User: A loop tyrosine stands out in this site on CobC1 from Clostridiaceae, alongside two tryptophans and several charged residues. These are the sequences.

Target: MVKLYLVRHGETIWNIERKMQGGMKDSPLTKKGIEQANLLKNRMENINFDIIYSSPLERAVKTSRIVAAQRNIPIIKDDRLMEIDIGEWGGLTKEQARERNPEQLNNFWTNPKIYVPDTGESFAQVKTRVVSLIKEIISKYEGKSILIVTHTVILRIMMAYFENRPLDELWEGSYIHQASLSEVEIENGCYNILLYGDTSHLGEIKSVNTI

Starting minibinder: MSELQKKIVKLFRFFAKDDFSDFADFVEFRLLNIIDLVKNPKKLSKEERKKVLRMLKSVRLSVAQFEKLAKEGKEFLKEIIKKLDEYIKIIKKL

Predicted starting complex, target first:
Amino acid sequence: MVKLYLVRHGETIWNIERKMQGGMKDSPLTKKGIEQANLLKNRMENINFDIIYSSPLERAVKTSRIVAAQRNIPIIKDDRLMEIDIGEWGGLTKEQARERNPEQLNNFWTNPKIYVPDTGESFAQVKTRVVSLIKEIISKYEGKSILIVTHTVILRIMMAYFENRPLDELWEGSYIHQASLSEVEIENGCYNILLYGDTSHLGEIKSVNTI
Amino acid sequence: MSELQKKIVKLFRFFAKDDFSDFADFVEFRLLNIIDLVKNPKKLSKEERKKVLRMLKSVRLSVAQFEKLAKEGKEFLKEIIKKLDEYIKIIKKL
């Protein structure tokens, strides 16, 4: 049996600014993002991880280091965990991306299978590298517990894979919040999802909404 | 745009702030799309009904998750959940 703990990185500056990040651009964790990672650390303090796999993007690396705290657990950076490359949308607001290419922004959120990137990745390309990593981890770490720290699209693809959902159903799972926790047990080719984007450690996650 | 869709746009513009902006955009976009798809349920093929039913259930879960996190607008979000449940019942009967 392999046990996977899947984490989305904490809140970043660009999350607040409603700017798209993707795999080629990065922004730092906010004070709240750091607090989220510390709450996750506390939730996981009694869980014995053998290894941490992290996206090499600093927002994920920082979250990984906070969760690891003083533990001597190796952190492996793996490019297959990088967020989808959104090309020239990186750094744009969703409104600016819509003005530039409304059809492909719609496809990104509603029809991933037909999304055609300009200079970035298709969802199929991302699925290929993500599934490659999943298969490697399962074959290499029998009897081990693995923490994976990554991004929204990557987690969506992982959860769709474990649920046997095609790309055109990618977004049909529950919302996966920053610093949320998902848990999957893998045994004899069977996948058991115990947690899906769980936020119990974050308390009551509220935003102040103003217009 | 229908009256319901106008109210949704107004509410989610209110929500489109801070760390919920991604979630608000995700819910709003899918909610507006599904409302358009279910306007004429009799026009949907058998395969389209299956897809729409999956989408309705998924959007309902997202709205319910958002409603538990929101401080304001909970009553309207609950009304949206009720409306989605009504659409689910309609599609299942076809």

How should I read the comparisons?

Model: Each trial applies substitutions to the incumbent, the best binder so far. All structures and effects on binding are computed, so they are plausible guesses rather than measurements.

User: Do F to Y at position 14 and D to G at position 18 help or hurt binding?

Model: Neither, by prediction. Position 14, in the binder's first helix, has no stable target contact with either ring. Loop residue 18 loses only a faint touch on target S207, though the pose shifts.

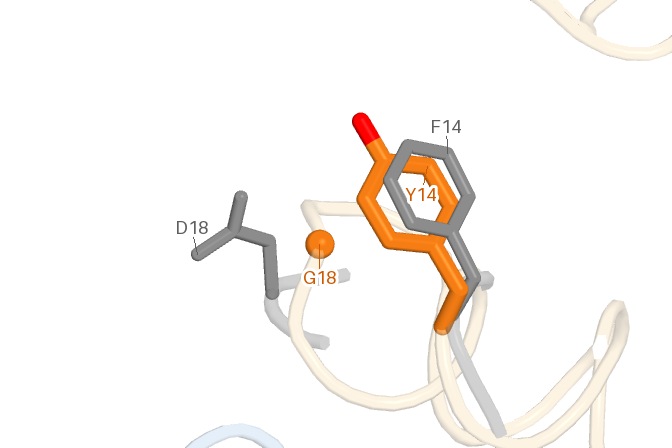
Substitutions F to Y at position 14 and D to G at position 18, with old side chains gray and new ones orange; target residues, blue elsewhere, are too distant to draw. Each close-up shows one of several predicted models, with close polar atoms joined by dashes; the text counts only contacts that most of the models share.

User: Is D to G at position 18 with K to P at position 71 an upgrade or a downgrade?

Model: A predicted sideways move. In a shifted pose, binder loop residue 71 trades target K206 for E204, and G18 grazes target N15 and I16. Contacts gained elsewhere bring no net advantage.

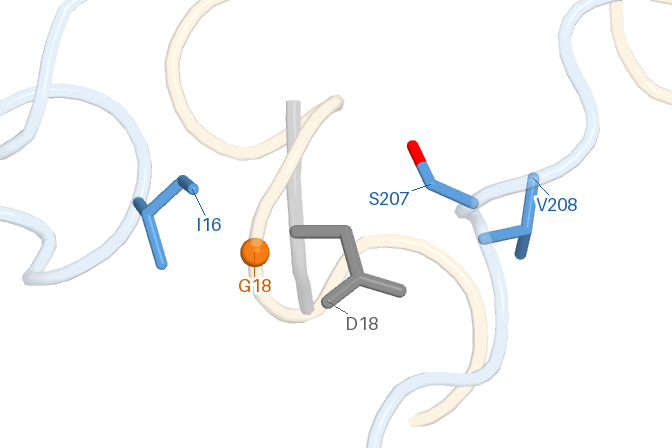
D to G at position 18, with target I16, S207 and V208.

User: Would D to E at position 18 with K to R at position 51 bind better or worse?

Model: About the same, as modelled. Both keep their charge and remain peripheral: E18 has no steady partner, and R51, in the third helix, brushes target N111 as lysine does.

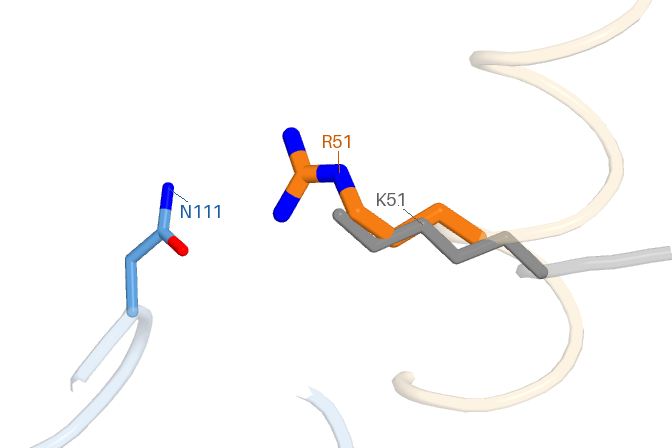
K to R at position 51, with target N111.

User: How does F to Y at position 23 with K to E at position 71 rank?

Model: Below the incumbent in predicted binding. F23, in the second helix, rests against target Y175, and K71 against target K206. The variant cannot be placed reliably, so contacts cannot show whether the added hydroxyl or the reversed charge matters.

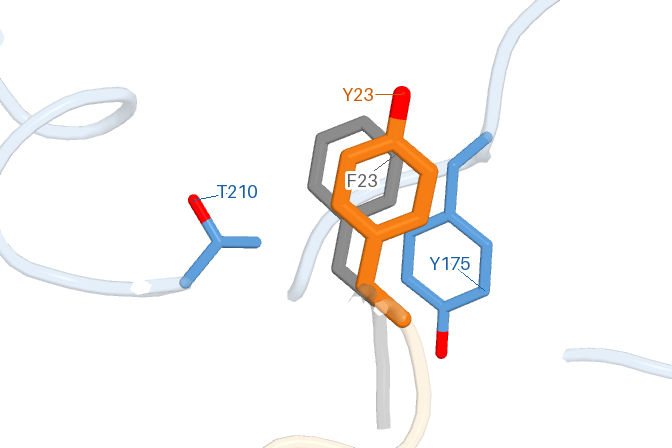
F to Y at position 23, with target Y175 and T210.

User: True or false: D to L at position 22 with L to M at position 69 leaves binding about equal.

Model: False; predicted binding is far worse, with no dependable pose. D22, in the second helix, forms a salt bridge with target R8, whereas L69 only skims target K206. Losing the charge pair is the likelier cause, though neither substitution is isolated.

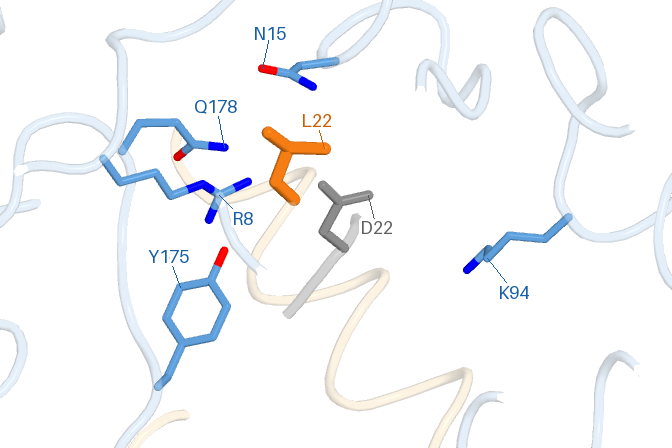
D to L at position 22, with target R8, N15 and Y175.

User: Should S to Q at position 62 with Q to E at position 65 be adopted or avoided?

Model: Adopted; it boosts predicted binding and becomes the incumbent. The old third-helix residues hardly reach the target's G173 to Y175 loop. With the pose shifted, Q62 hydrogen bonds to the backbone of target W171 and G173, and E65 to target S174 and the Y175 backbone. Glutamine's reach and glutamate's accepting oxygens plausibly suit this exposed backbone.

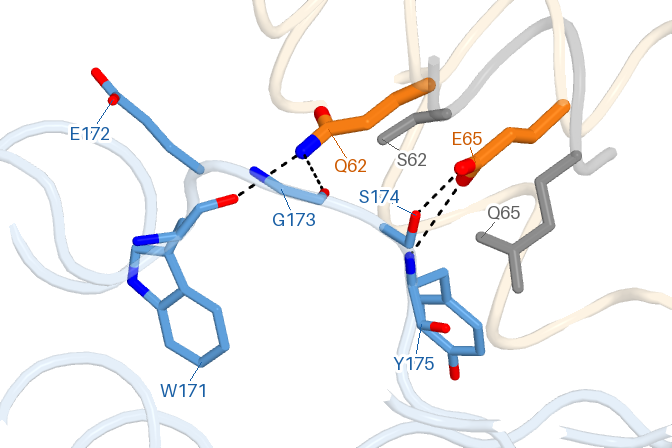
S to Q at position 62 and Q to E at position 65, with target W171 through Y175.

User: Do F to N at position 20 and F to H at position 23 help or hurt?

Model: They help in the prediction, and both carry forward. Loop residue 20 still packs against target V208. H23 keeps the contact with target Y175 and adds a backbone hydrogen bond to it, but gives up target H177. Binder S21 also gains a bond to the target's N15 backbone. Smaller polar residues may let this stretch settle better.

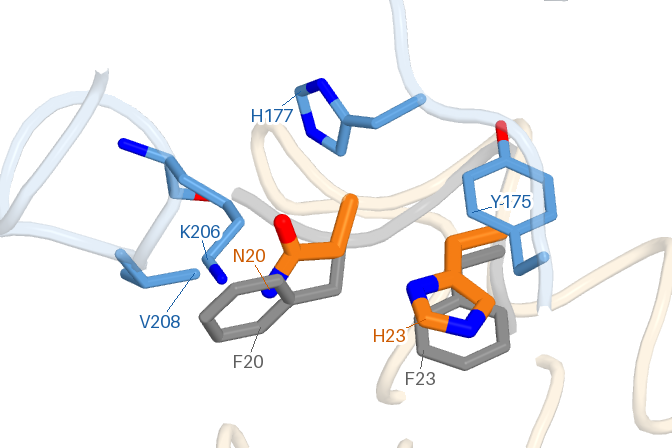
F to N at position 20 and F to H at position 23, with target Y175, H177 and V208.

User: Is H to V at position 23 with F to Q at position 26 an upgrade or a downgrade?

Model: A large predicted downgrade. Binder F26 lies against target W109, R156, W171 and Y175. Q26 keeps both tryptophans and hydrogen bonds to R156, but leaves Y175, while V23 loses the backbone bond to that tyrosine. A polar amide is probably a poor replacement for a ring in this aromatic patch, though valine may share the blame.

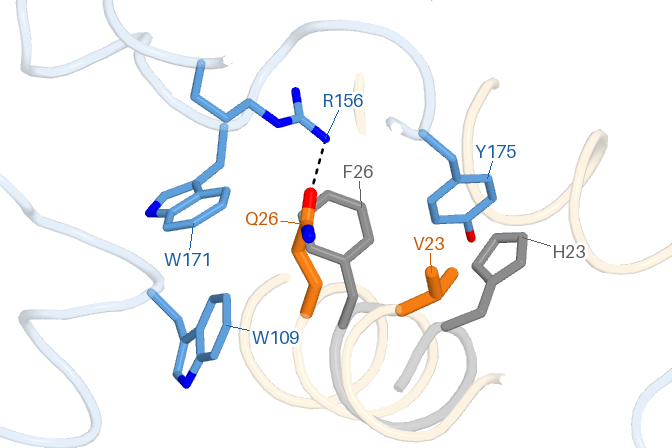
H to V at position 23 and F to Q at position 26, with target W109, R156, W171 and Y175.

User: Would R to F at position 30 with N to K at position 33 bind better or worse?

Model: Neither, as computed. On the second helix, F30 adds target W109 to the existing W171 contact, and residue 33 stays against target T110. Hydrogen bonds lost at binder S21 and H23 may offset the extra packing.

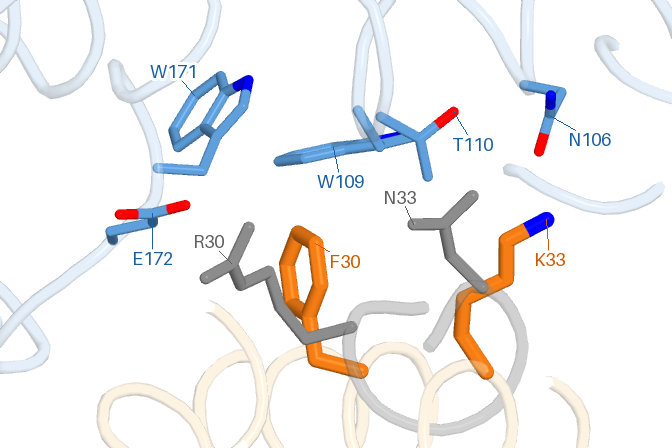
R to F at position 30 and N to K at position 33, with target W109, T110 and W171.

User: Where does M to F at position 55 with K to Y at position 71 rank?

Model: Below the incumbent, by prediction. Third-helix residue 55 moves from grazing target E172 to grazing T110, and Y71 packs against target N209, which lysine only brushes. These contacts don't explain the drop.

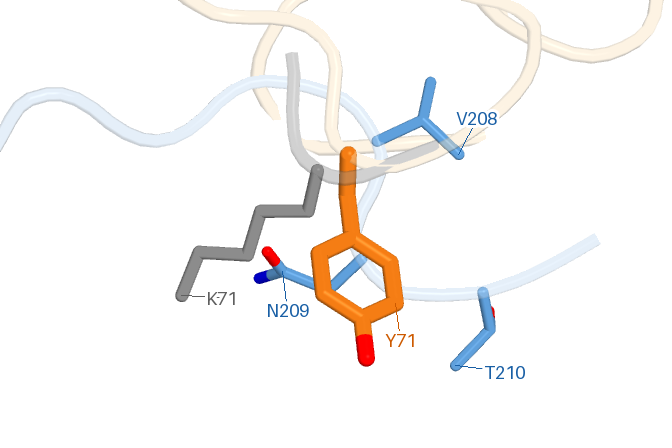
K to Y at position 71, with target V208, N209 and T210.

User: True or false: D to N at position 22 with S to G at position 58 leaves binding about equal.

Model: False; modelled binding is worse. N22 bonds to the target's N15 backbone instead of R8 and Y175, and G58 retains little contact with target E172. This again suggests that the charge at 22 matters, although glycine could also loosen the third helix.

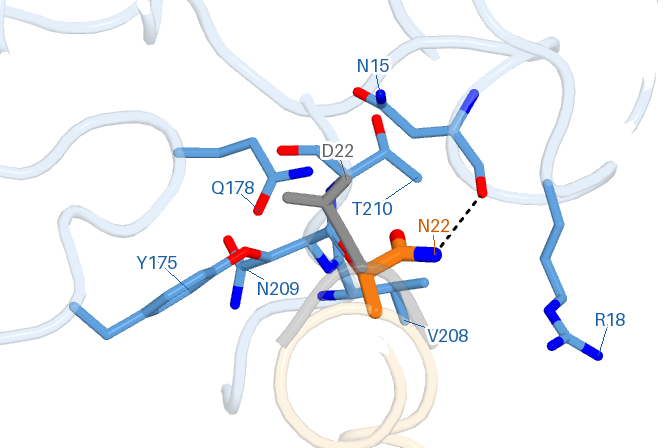
D to N at position 22, with target N15, R18 and Y175.

User: Should N to E at position 20 with K to Y at position 71 be adopted or avoided?

Model: It is predicted to be neutral, so the incumbent stays. E20 exchanges target V208 for contacts including a salt bridge to K32 and a hydrogen bond to H177, without evident benefit. Y71, like lysine, only skirts the target's tail.

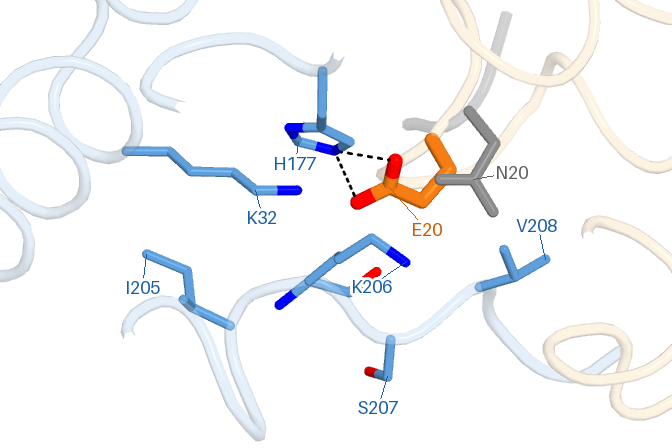
N to E at position 20, with target K32, H177 and V208.

User: Do D to G at position 22 and F to R at position 26 help or hurt?

Model: They hurt predicted binding badly, leaving no trustworthy pose. Glycine removes the carboxylate that pairs with target R8, and arginine replaces the ring beside target R156 with a like charge. Either could be responsible.

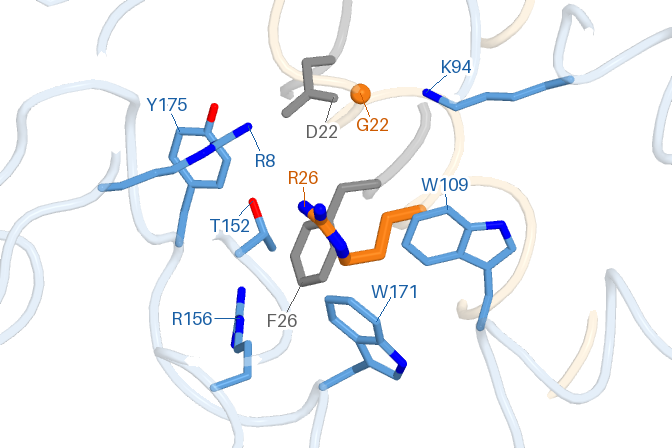
D to G at position 22 and F to R at position 26, with target R8, W109, R156 and W171.

User: Is H to M at position 23 with D to Q at position 25 an upgrade or a downgrade?

Model: A predicted downgrade. M23 preserves the packing and backbone bond with target Y175. Q25 still touches target R18 but loses aspartate's salt bridges to R18 and K94, which seems the likelier cost.

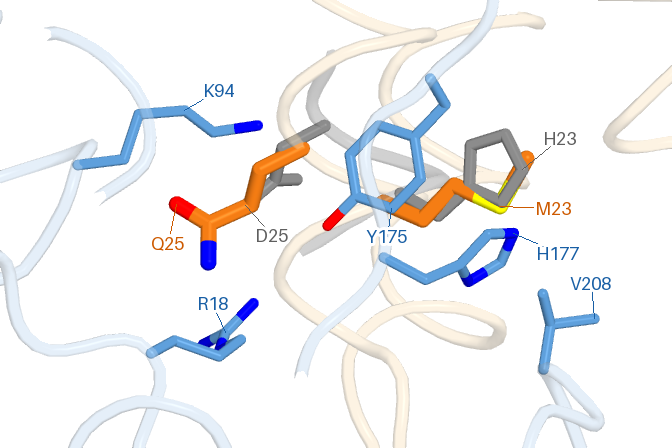
H to M at position 23 and D to Q at position 25, with target R18, K94 and Y175.

User: Would R to H at position 30 with K to R at position 51 bind better or worse?

Model: Better, as modelled, making it the incumbent. H30 touches both target W109 and W171, where arginine meets only W171, and binder F29 gains packing on target N106 and T110. R51 loses lysine's salt bridge to target D168. The compact histidine ring may drive the gain, but it isn't isolated, and the F30 variant reaches both tryptophans without improving.

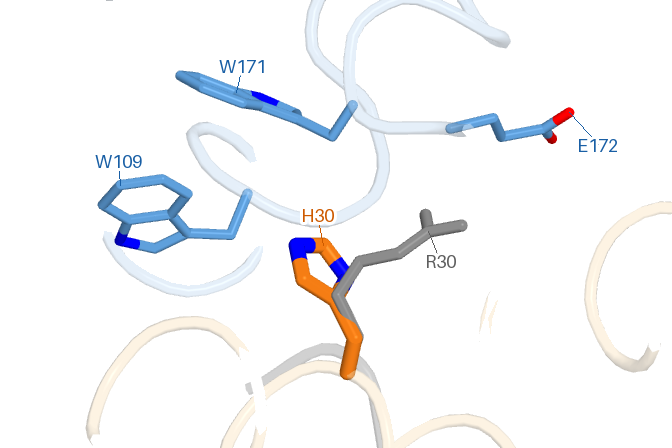
R to H at position 30, with target W109, W171 and E172.

User: Which design ranks highest overall?

Model: This one: MSELQKKIVKLFRFFAKDDNSDHADFVEFHLLNIIDLVKNPKKLSKEERKRVLRMLKSVRLQVAEFEKLAKEGKEFLKEIIKKLDEYIKIIKKL

It carries N20, H23, H30, R51, Q62 and E65. Its interface is confidently modelled, and its predicted binding is far better than the start's.

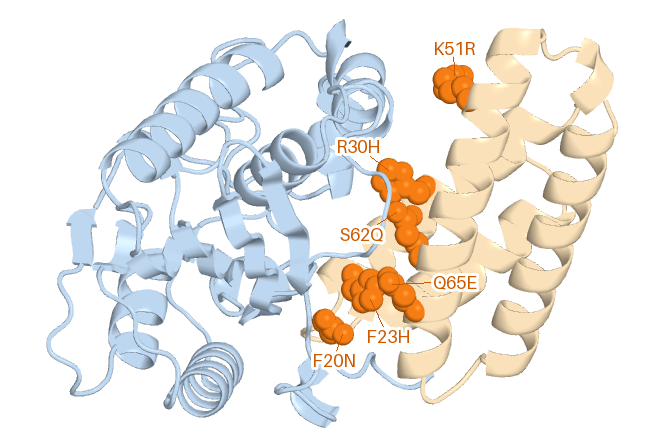
The final complex, with the target pale blue, the binder pale orange and side chains that differ from the start as orange spheres.

User: What does this target want from a binder?

Model: The predictions favor a second helix with acidic D22 and D25 facing target R8 and R18, and aromatic F26 against target W109, W171 and Y175, flanked by the rings of H23, F29 and H30. A small polar residue fits at loop position 20. On the third helix, they favor long hydrogen-bonding side chains, Q62 and E65, along the target's W171 to Y175 loop, while R54 pairs with target E169 and E172.

Because the substitutions come in pairs, individual roles remain inferences. Still, the predictions argue against removing the binder's negative charge at 22 or 25, or replacing its ring at 26 with a polar or charged side chain.